A minibinder against a type III secretion system chaperone

A histidine, whose ring can both pack against side chains and form hydrogen bonds, sits at the start of an exposed strand in the type III secretion system chaperone of Endozoicomonas acroporae. This strand and its surroundings are the target of an 87-residue minibinder. All structures and binding changes described here are computational predictions, not experimental observations.

Target sequence: MSQLEQINQLMIDVGPLTDVHAIVKKKDESGWTLVYEESVWVDFLYSPELQKLTLIAPIGKPGEERQNYTYQTLLEYNWLFETTEGIRIALTEPGGNLMQLLDLFVADLDLSMLRTVVENFTARARRWQAVMMQGGLTAENDDSQESPYADIAPITDGLFKV

Starting binder sequence: MKDDTYTITLPGKGPIKNVDDVDLELTDNGGGEFTVTFKAKNKTIRFDYDEDEDTLDFSADFEDEDNVEKALRLLALFIVKKLRKRR

Structure prediction before any mutation:
Amino acid sequence: MSQLEQINQLMIDVGPLTDVHAIVKKKDESGWTLVYEESVWVDFLYSPELQKLTLIAPIGKPGEERQNYTYQTLLEYNWLFETTEGIRIALTEPGGNLMQLLDLFVADLDLSMLRTVVENFTARARRWQAVMMQGGLTAENDDSQESPYADIAPITDGLFKV
Amino acid sequence: MKDDTYTITLPGKGPIKNVDDVDLELTDNGGGEFTVTFKAKNKTIRFDYDEDEDTLDFSADFEDEDNVEKALRLLALFIVKKLRKRR
Repeated sequence: MSQLEQINQLMIDVGPLTDVHAIVKKKDESGWTLVYEESVWVDFLYSPELQKLTLIAPIGKPGEERQNYTYQTLLEYNWLFETTEGIRIALTEPGGNLMQLLDLFVADLDLSMLRTVVENFTARARRWQAVMMQGGLTAENDDSQESPYADIAPITDGLFKV
Repeated sequence: MKDDTYTITLPGKGPIKNVDDVDLELTDNGGGEFTVTFKAKNKTIRFDYDEDEDTLDFSADFEDEDNVEKALRLLALFIVKKLRKRR
């Protein structure tokens, strides 16, 4: 069974374990879309070269009055990443939608991990969507926490701990 | 050809269970009108989308006793609004 076929079986098997409404795969492409609601979906893009799945979900966009603060705070969020989650936020185009992304390496992927990752990823995407529906971030509702230091535990566990 | 072939899996939590090898057709009829067609075995399900009215009209060549319209409306709307931009 090829790696693509193994991943496809995982996508099919994860469906009943989640609240996903439909799983859509274009026949000649290495990707899947998990559709939960009209505005809630997750794309999985498989890279055989990198042995990696990239999860992508839309989180909306802020209103114009909050755009600059929202963008700046999200850039700080990306800098202060948490090592175990790895989720990042990116802008598609000027004034366009914001997207949540996560890289997931397929070598260690099993059904339990896929379920946990997609549930956490989707839940966080929904939280960001709620923020954007309210117009975006302000200093009063900013629930991101700054961490100027990222834990590099797998390589240098004792070296960079503070 | 304006359609693509998809495999669509509907987990057993909805009113329609596990449907594989569904042929999906997305047709641009012009003037902001689109048709999404799902073909599986001998059944054809059709949604007609009007972009100006934001309406999605259902039809099928069978009696819809299993609420197929409700089960597929979300996906048809997703296709016409989200997936067409990837072509």

Initially, the binder's first strand pairs with the target strand through backbone hydrogen bonds from Thr5, Thr7 and Thr9 to target Lys27, Lys25 and Ile23. The binder's helix lies against target residues including His21, Val35, Glu38 and Trp41. Every substitution is made in the binder, on the best design so far, and is carried forward only if the design improves.

Step 1 assesses aspartate in place of Thr5; the binder is predicted to fall far short of the starting design. Thr5 both hydrogen-bonds to the backbone of target Lys27 and packs against that residue, while the variant has no reliably modelled binding position. Aspartate is a poor strand former, which may outweigh any attraction to the lysine.

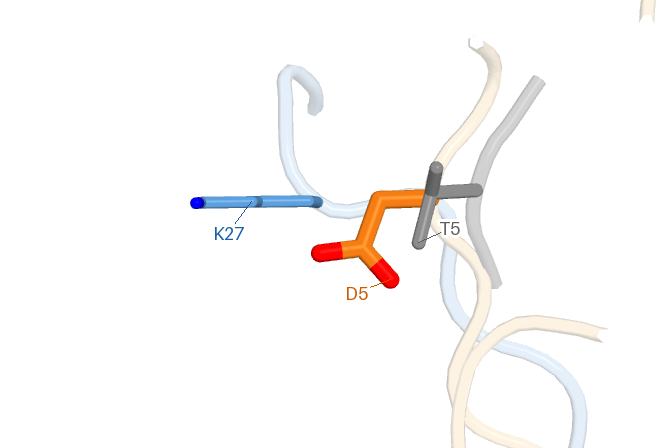
Aspartate (orange) in place of Thr5 (gray), beside target Lys27 (blue). In every panel, a dashed line is a polar contact in that particular model; the discussion ignores those that don't recur across predictions.

In step 2, the complex with glycine in place of Pro11 is predicted to bind less tightly than the starting one. This loop proline rests on target Gly15 and Pro16, and the variant cannot be placed with confidence. In this design, glycine seems to give up that packing without compensation.

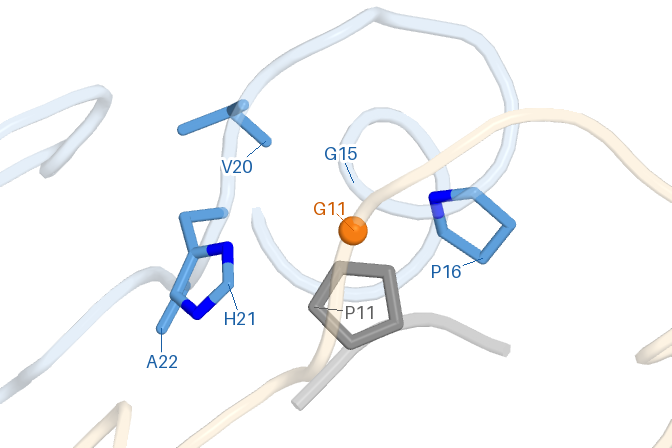
Glycine in place of Pro11, with target Gly15, Pro16 and His21.

If step 3 introduces phenylalanine in place of Tyr6, isoleucine in place of Leu10 and alanine in place of Pro11, binding is expected to weaken. The original residues lie against target Val24 to Lys26, Ala22, and Gly15 and Pro16, respectively. The replacements are chemically mild, but their contacts are uncertain and none can be singled out.

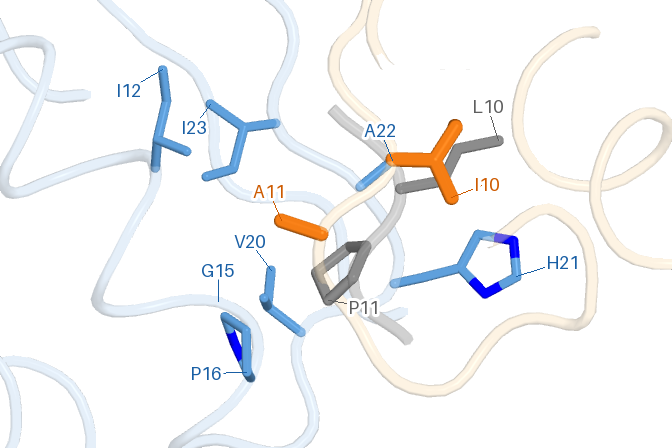
Alanine in place of Pro11 and isoleucine in place of Leu10, with target Gly15, Pro16 and Ala22.

Step 4 assesses valine in place of Leu10, aspartate in place of Leu77 and isoleucine in place of Leu83; the binder is predicted to underperform the starting design badly. Leu10 contacts target Ala22, helix residue Leu77 lies against target Glu38, and Leu83 only grazes target Val24. No dependable complex emerges. Repulsion between the aspartate and Glu38 is one plausible contributor.

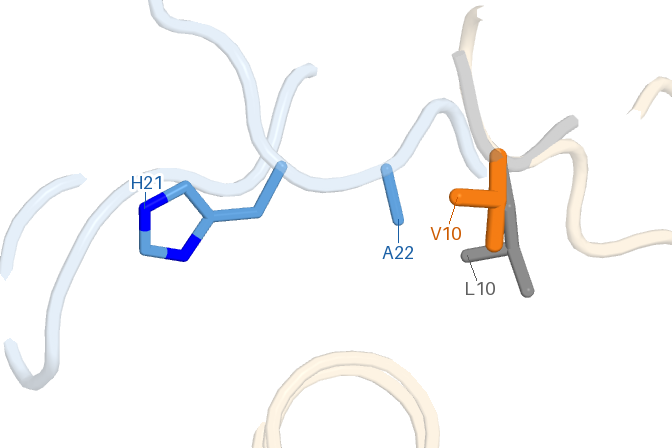
Valine in place of Leu10, with target His21 and Ala22.

In step 5, the complex with glutamate in place of Tyr6 is computed to bind far less tightly than the starting one. Tyr6 spans target Val24, Lys25 and Lys26, and the variant finds no clear placement. A complementary charge apparently cannot replace a ring lying along the lysines' hydrocarbon stems.

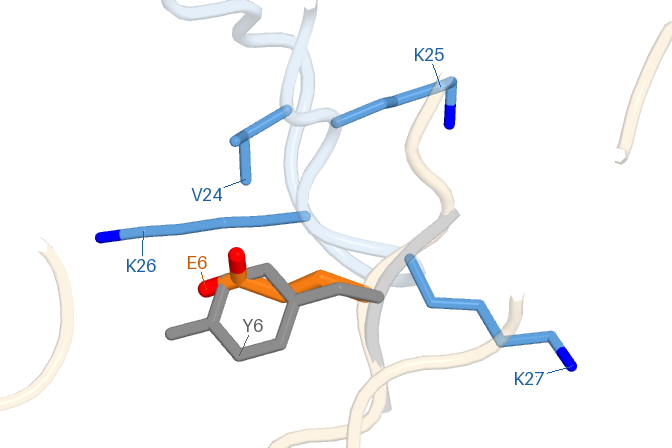
Glutamate in place of Tyr6, with target Val24, Lys25 and Lys26.

If step 6 introduces glutamine in place of Gly12, asparagine in place of Gly32 and arginine in place of Asp54, binding is predicted to improve. None of these positions, two in loops and one in the fifth strand, holds a steady target contact before or after, so direct contacts do not explain the gain. The binder does shift. Its Ile16 now meets target His21, its Leu72 meets target Val24, and its Asp20 approaches the like-charged target Glu38. Meanwhile Tyr6 leaves target Val24 and Lys25, and Ala71 loses a backbone hydrogen bond to His21. All three substitutions are carried forward.

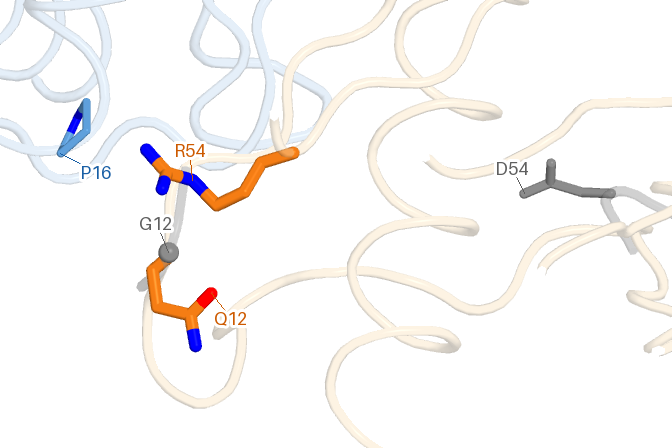
Glutamine in place of Gly12 and arginine in place of Asp54, with target Pro16.

Step 7 assesses leucine in place of Pro11, histidine in place of Lys13 and threonine in place of Ile16; the binder is predicted to do far worse than the step 6 design. In that design's loop, Pro11 sits on target Gly15 and Pro16 and Ile16 on target His21, while Lys13 has no lasting contact. The variant's position is unresolved, possibly because both packing points are altered at once.

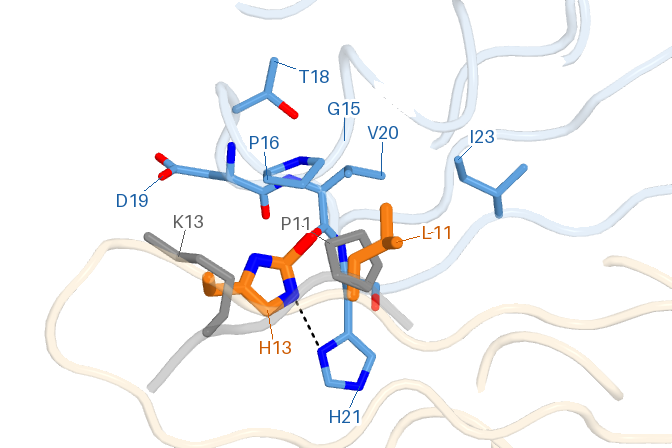
Leucine in place of Pro11 and histidine in place of Lys13, with target Pro16, Asp19 and His21.

In step 8, the complex with asparagine in place of Tyr6, threonine in place of Asp20 and glutamate in place of Arg73 is modelled as binding far less tightly than the best design so far. Tyr6 leans on target Lys26, and helix residue Arg73 lies across target Thr33, Val35 and Trp41. With no trustworthy structure for the variant, one can only infer that disturbing this packing costs more than removing the charge near target Glu38 returns.

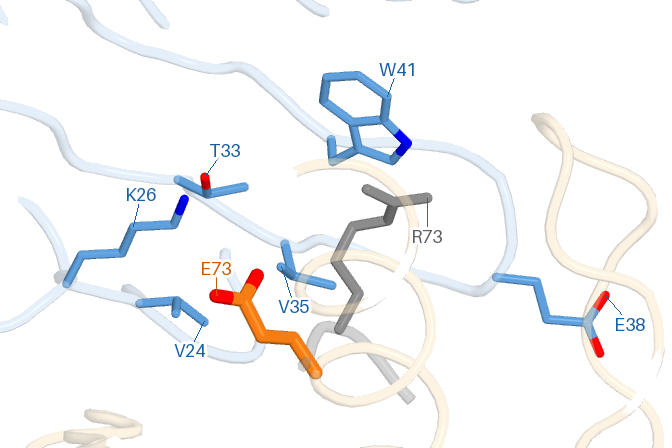
Glutamate in place of Arg73, with target Thr33, Val35 and Trp41.

If step 9 introduces arginine in place of Leu74, binding is expected to weaken sharply. This helix leucine packs against target Glu38, but the arginine makes no steady contact despite its opposite charge. The binder moves: Tyr6 regains target Val24 and Lys25 and Asp23 forms a salt bridge with target Lys27, while Ile16 and Leu72 leave target His21 and Val24. Nonpolar packing here seems to help seat the helix.

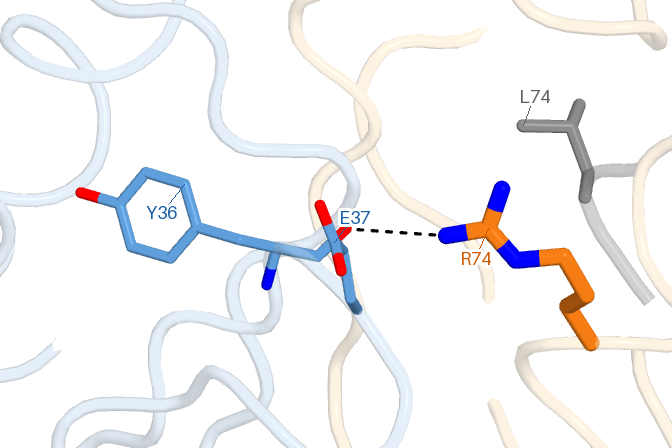
Arginine in place of Leu74, with target Tyr36 and Glu37 and the old binder superimposed on the new pose.

Step 10 assesses glutamine in place of Tyr6, threonine in place of Ile8 and proline in place of Lys70; the binder is predicted to trail the best design so far by a wide margin. Tyr6 and Ile8 contact target Lys26 and Val24, while Lys70 only brushes target Glu38. The variant has no convincing placement. A more polar strand and a helix-disrupting proline could each contribute.

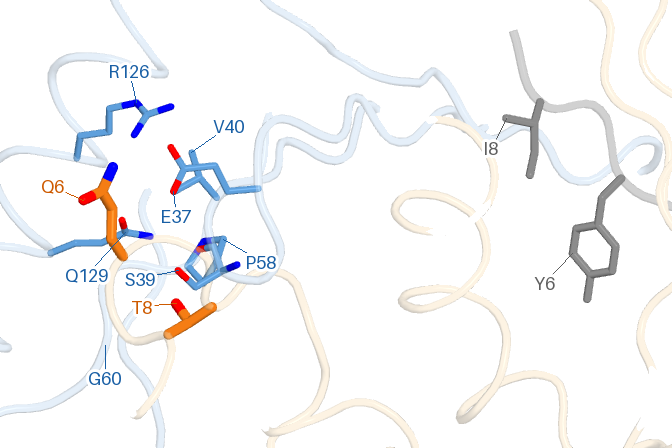
Threonine in place of Ile8 and glutamine in place of Tyr6, superimposed on the earlier pose, with target Glu37, Ser39 and Val40.

In step 11, the complex with glycine in place of Pro11 is predicted to bind far more tightly than the best design so far. Packing on target Gly15 and Pro16 gives way to a backbone-to-backbone hydrogen bond with target His21, although Leu72 loses target Val24. Glycine is flexible and has the amide hydrogen that proline lacks, which may let the strand pairing extend. The same substitution was unfavorable in step 2, so its benefit appears to depend on the step 6 changes, perhaps through the shifted pose. Gly11 is carried forward.

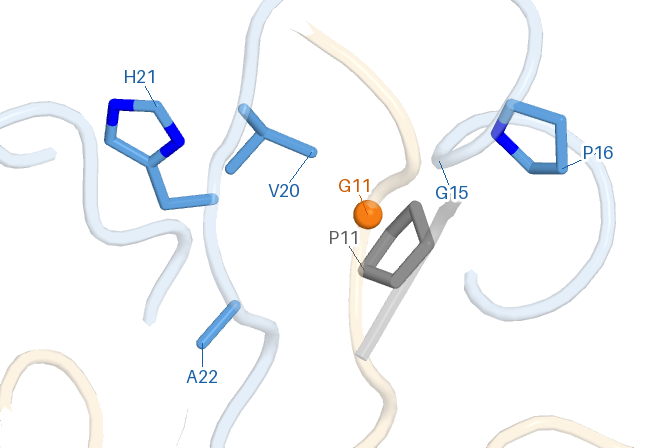
Glycine in place of Pro11, with target Gly15, Pro16 and His21.

If step 12 introduces phenylalanine in place of Ile8, asparagine in place of Leu10 and leucine in place of Pro15, binding is predicted to weaken greatly. Ile8 lightly touches target Ala22 to Val24, and the other two skim target His21. Such slight contacts do not explain the loss, and the variant's arrangement is uncertain; the shape of the strand and loop may be disturbed.

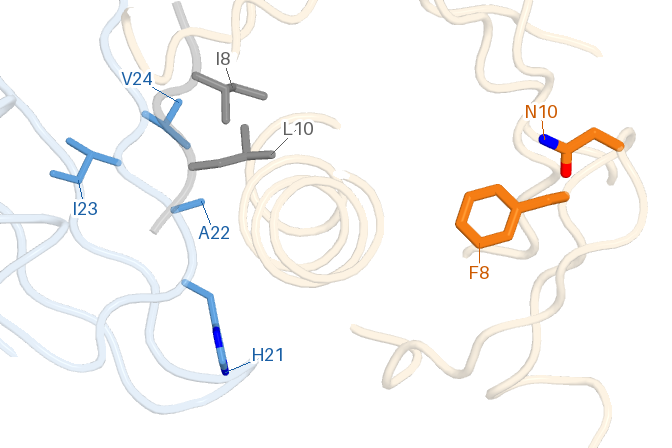
Asparagine in place of Leu10 and phenylalanine in place of Ile8, superimposed on the earlier pose, with target His21 to Val24.

Step 13 assesses glutamate in place of Asn18, valine in place of Leu77 and tyrosine in place of Arg84; the binder is predicted to underperform the step 11 design. Leu77 fits against target His21, Val35, Glu37 and Glu38, whereas the shorter valine hardly reaches the latter three. Helix position 84 loses a hydrogen bond to His21, and loop position 18 its faint touch on Glu38. New contacts from Ile8 and Leu72 to target Val24 and from Gly14 to His21 apparently do not compensate.

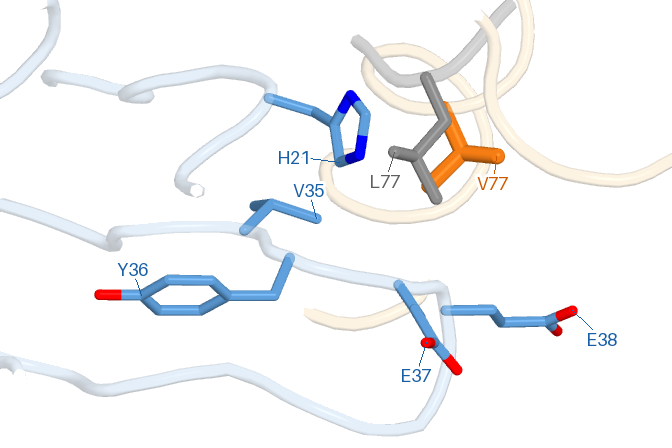
Valine in place of Leu77, with target His21, Val35, Glu37 and Glu38.

In step 14, the complex with aspartate in place of Ile16, glutamate in place of Arg54 and lysine in place of Arg73 is computed to bind far less tightly than the best design so far. Ile16 covers target His21, Arg54 by now rests on target Pro16, and Arg73 covers target Thr33, Val35 and Trp41. The variant cannot be positioned reliably. The added acids may suit this partly acidic site poorly, and lysine lacks arginine's flat guanidinium group.

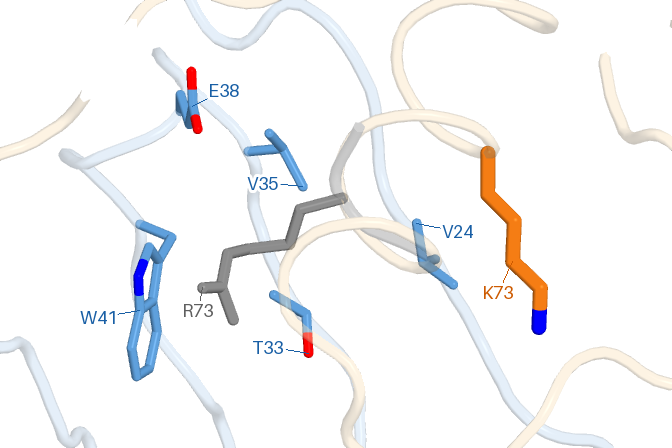
Lysine in place of Arg73, superimposed on the earlier pose, with target Thr33, Val35 and Trp41.

If step 15 introduces lysine in place of Glu53, isoleucine in place of Ala60 and lysine in place of Arg84, binding is expected to improve. None of the new residues touches the target steadily, and the hydrogen bond from Arg84 to target His21 disappears, suggesting it is dispensable. Elsewhere, Lys13 gains packing on His21 and Leu72 returns to target Val24. The benefit seems indirect and cannot be assigned to one substitution. All three are carried forward.

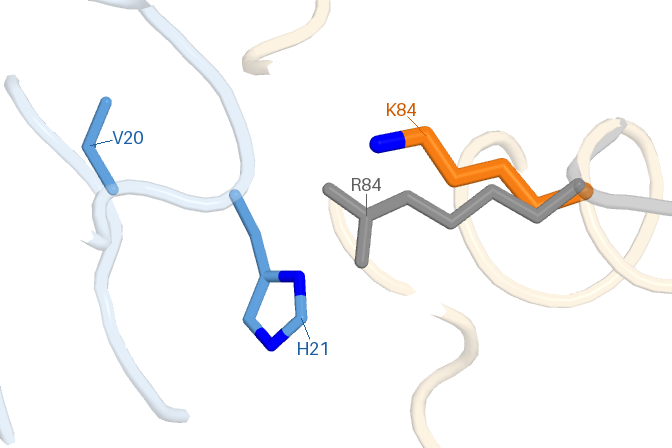
Lysine in place of Arg84, with target Val20 and His21.

Step 16 assesses serine in place of Gly11, threonine in place of Lys13 and aspartate in place of Val80; the binder is predicted to fall far below the step 15 design. The pose shifts, though serine keeps the backbone bond to target His21 and adds contact with target Gly15. Threonine loses the lysine's salt bridge to target Asp19 and its packing on His21, and aspartate scarcely meets the histidine that Val80 covered. Uncovering His21 and releasing Asp19 may account for the decline.

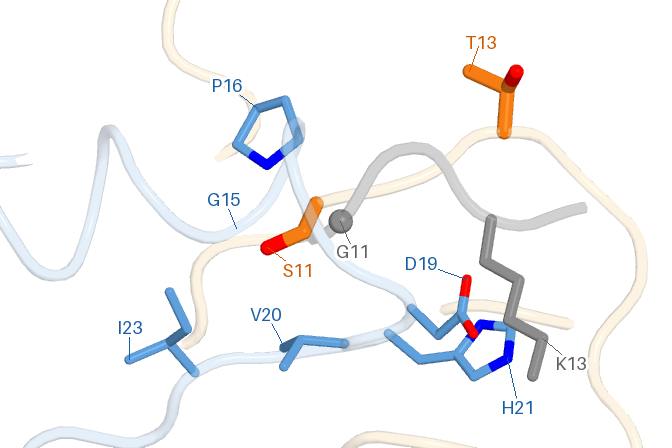
Serine in place of Gly11 and threonine in place of Lys13, with target Gly15, Asp19 and His21.

The best design overall comes from step 15 and is predicted to bind far better than the start, with a confidently modelled interface. It carries Gly11, Gln12, Asn32, Lys53, Arg54, Ile60 and Lys84.

Final binder sequence: MKDDTYTITLGQKGPIKNVDDVDLELTDNGGNEFTVTFKAKNKTIRFDYDEDKRTLDFSIDFEDEDNVEKALRLLALFIVKKLKKRR

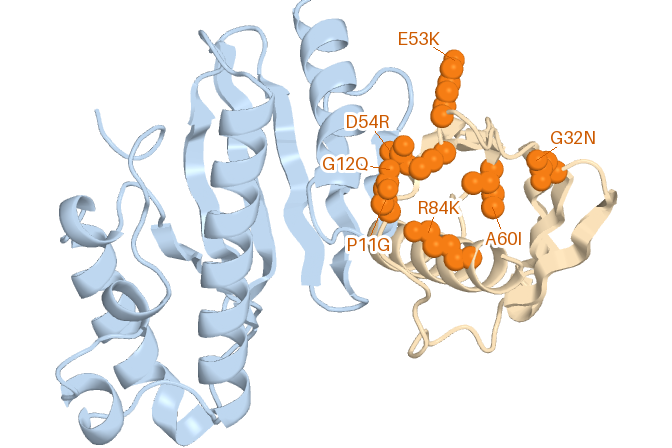
The final complex, with the target pale blue, the binder pale orange and side chains that differ from the start as orange spheres.

The predictions favor a binder that pairs its backbone with the target strand from Lys27 to His21, through Thr5, Thr7, Thr9 and, in the later designs, Gly11. Along that strand they favor Asp4 and an aromatic Tyr6 against target Lys26, and nonpolar Ile8, joined by helix residue Leu72, against target Val24. Target His21 is best surrounded by the aliphatic side chains of Ile16, Leu77 and Val80 and by Lys13, whose charge also pairs with target Asp19. On the helix, the long Arg73 covers target Thr33, Val35 and Trp41, and Leu74 and Leu77 pack against target Glu38.

The predictions disfavor trading packing for a seemingly complementary charge, as single substitutions at binder positions 5, 6 and 74 show. Shorter or more polar residues around target His21 also appear unfavorable, although that evidence comes only from combined substitutions.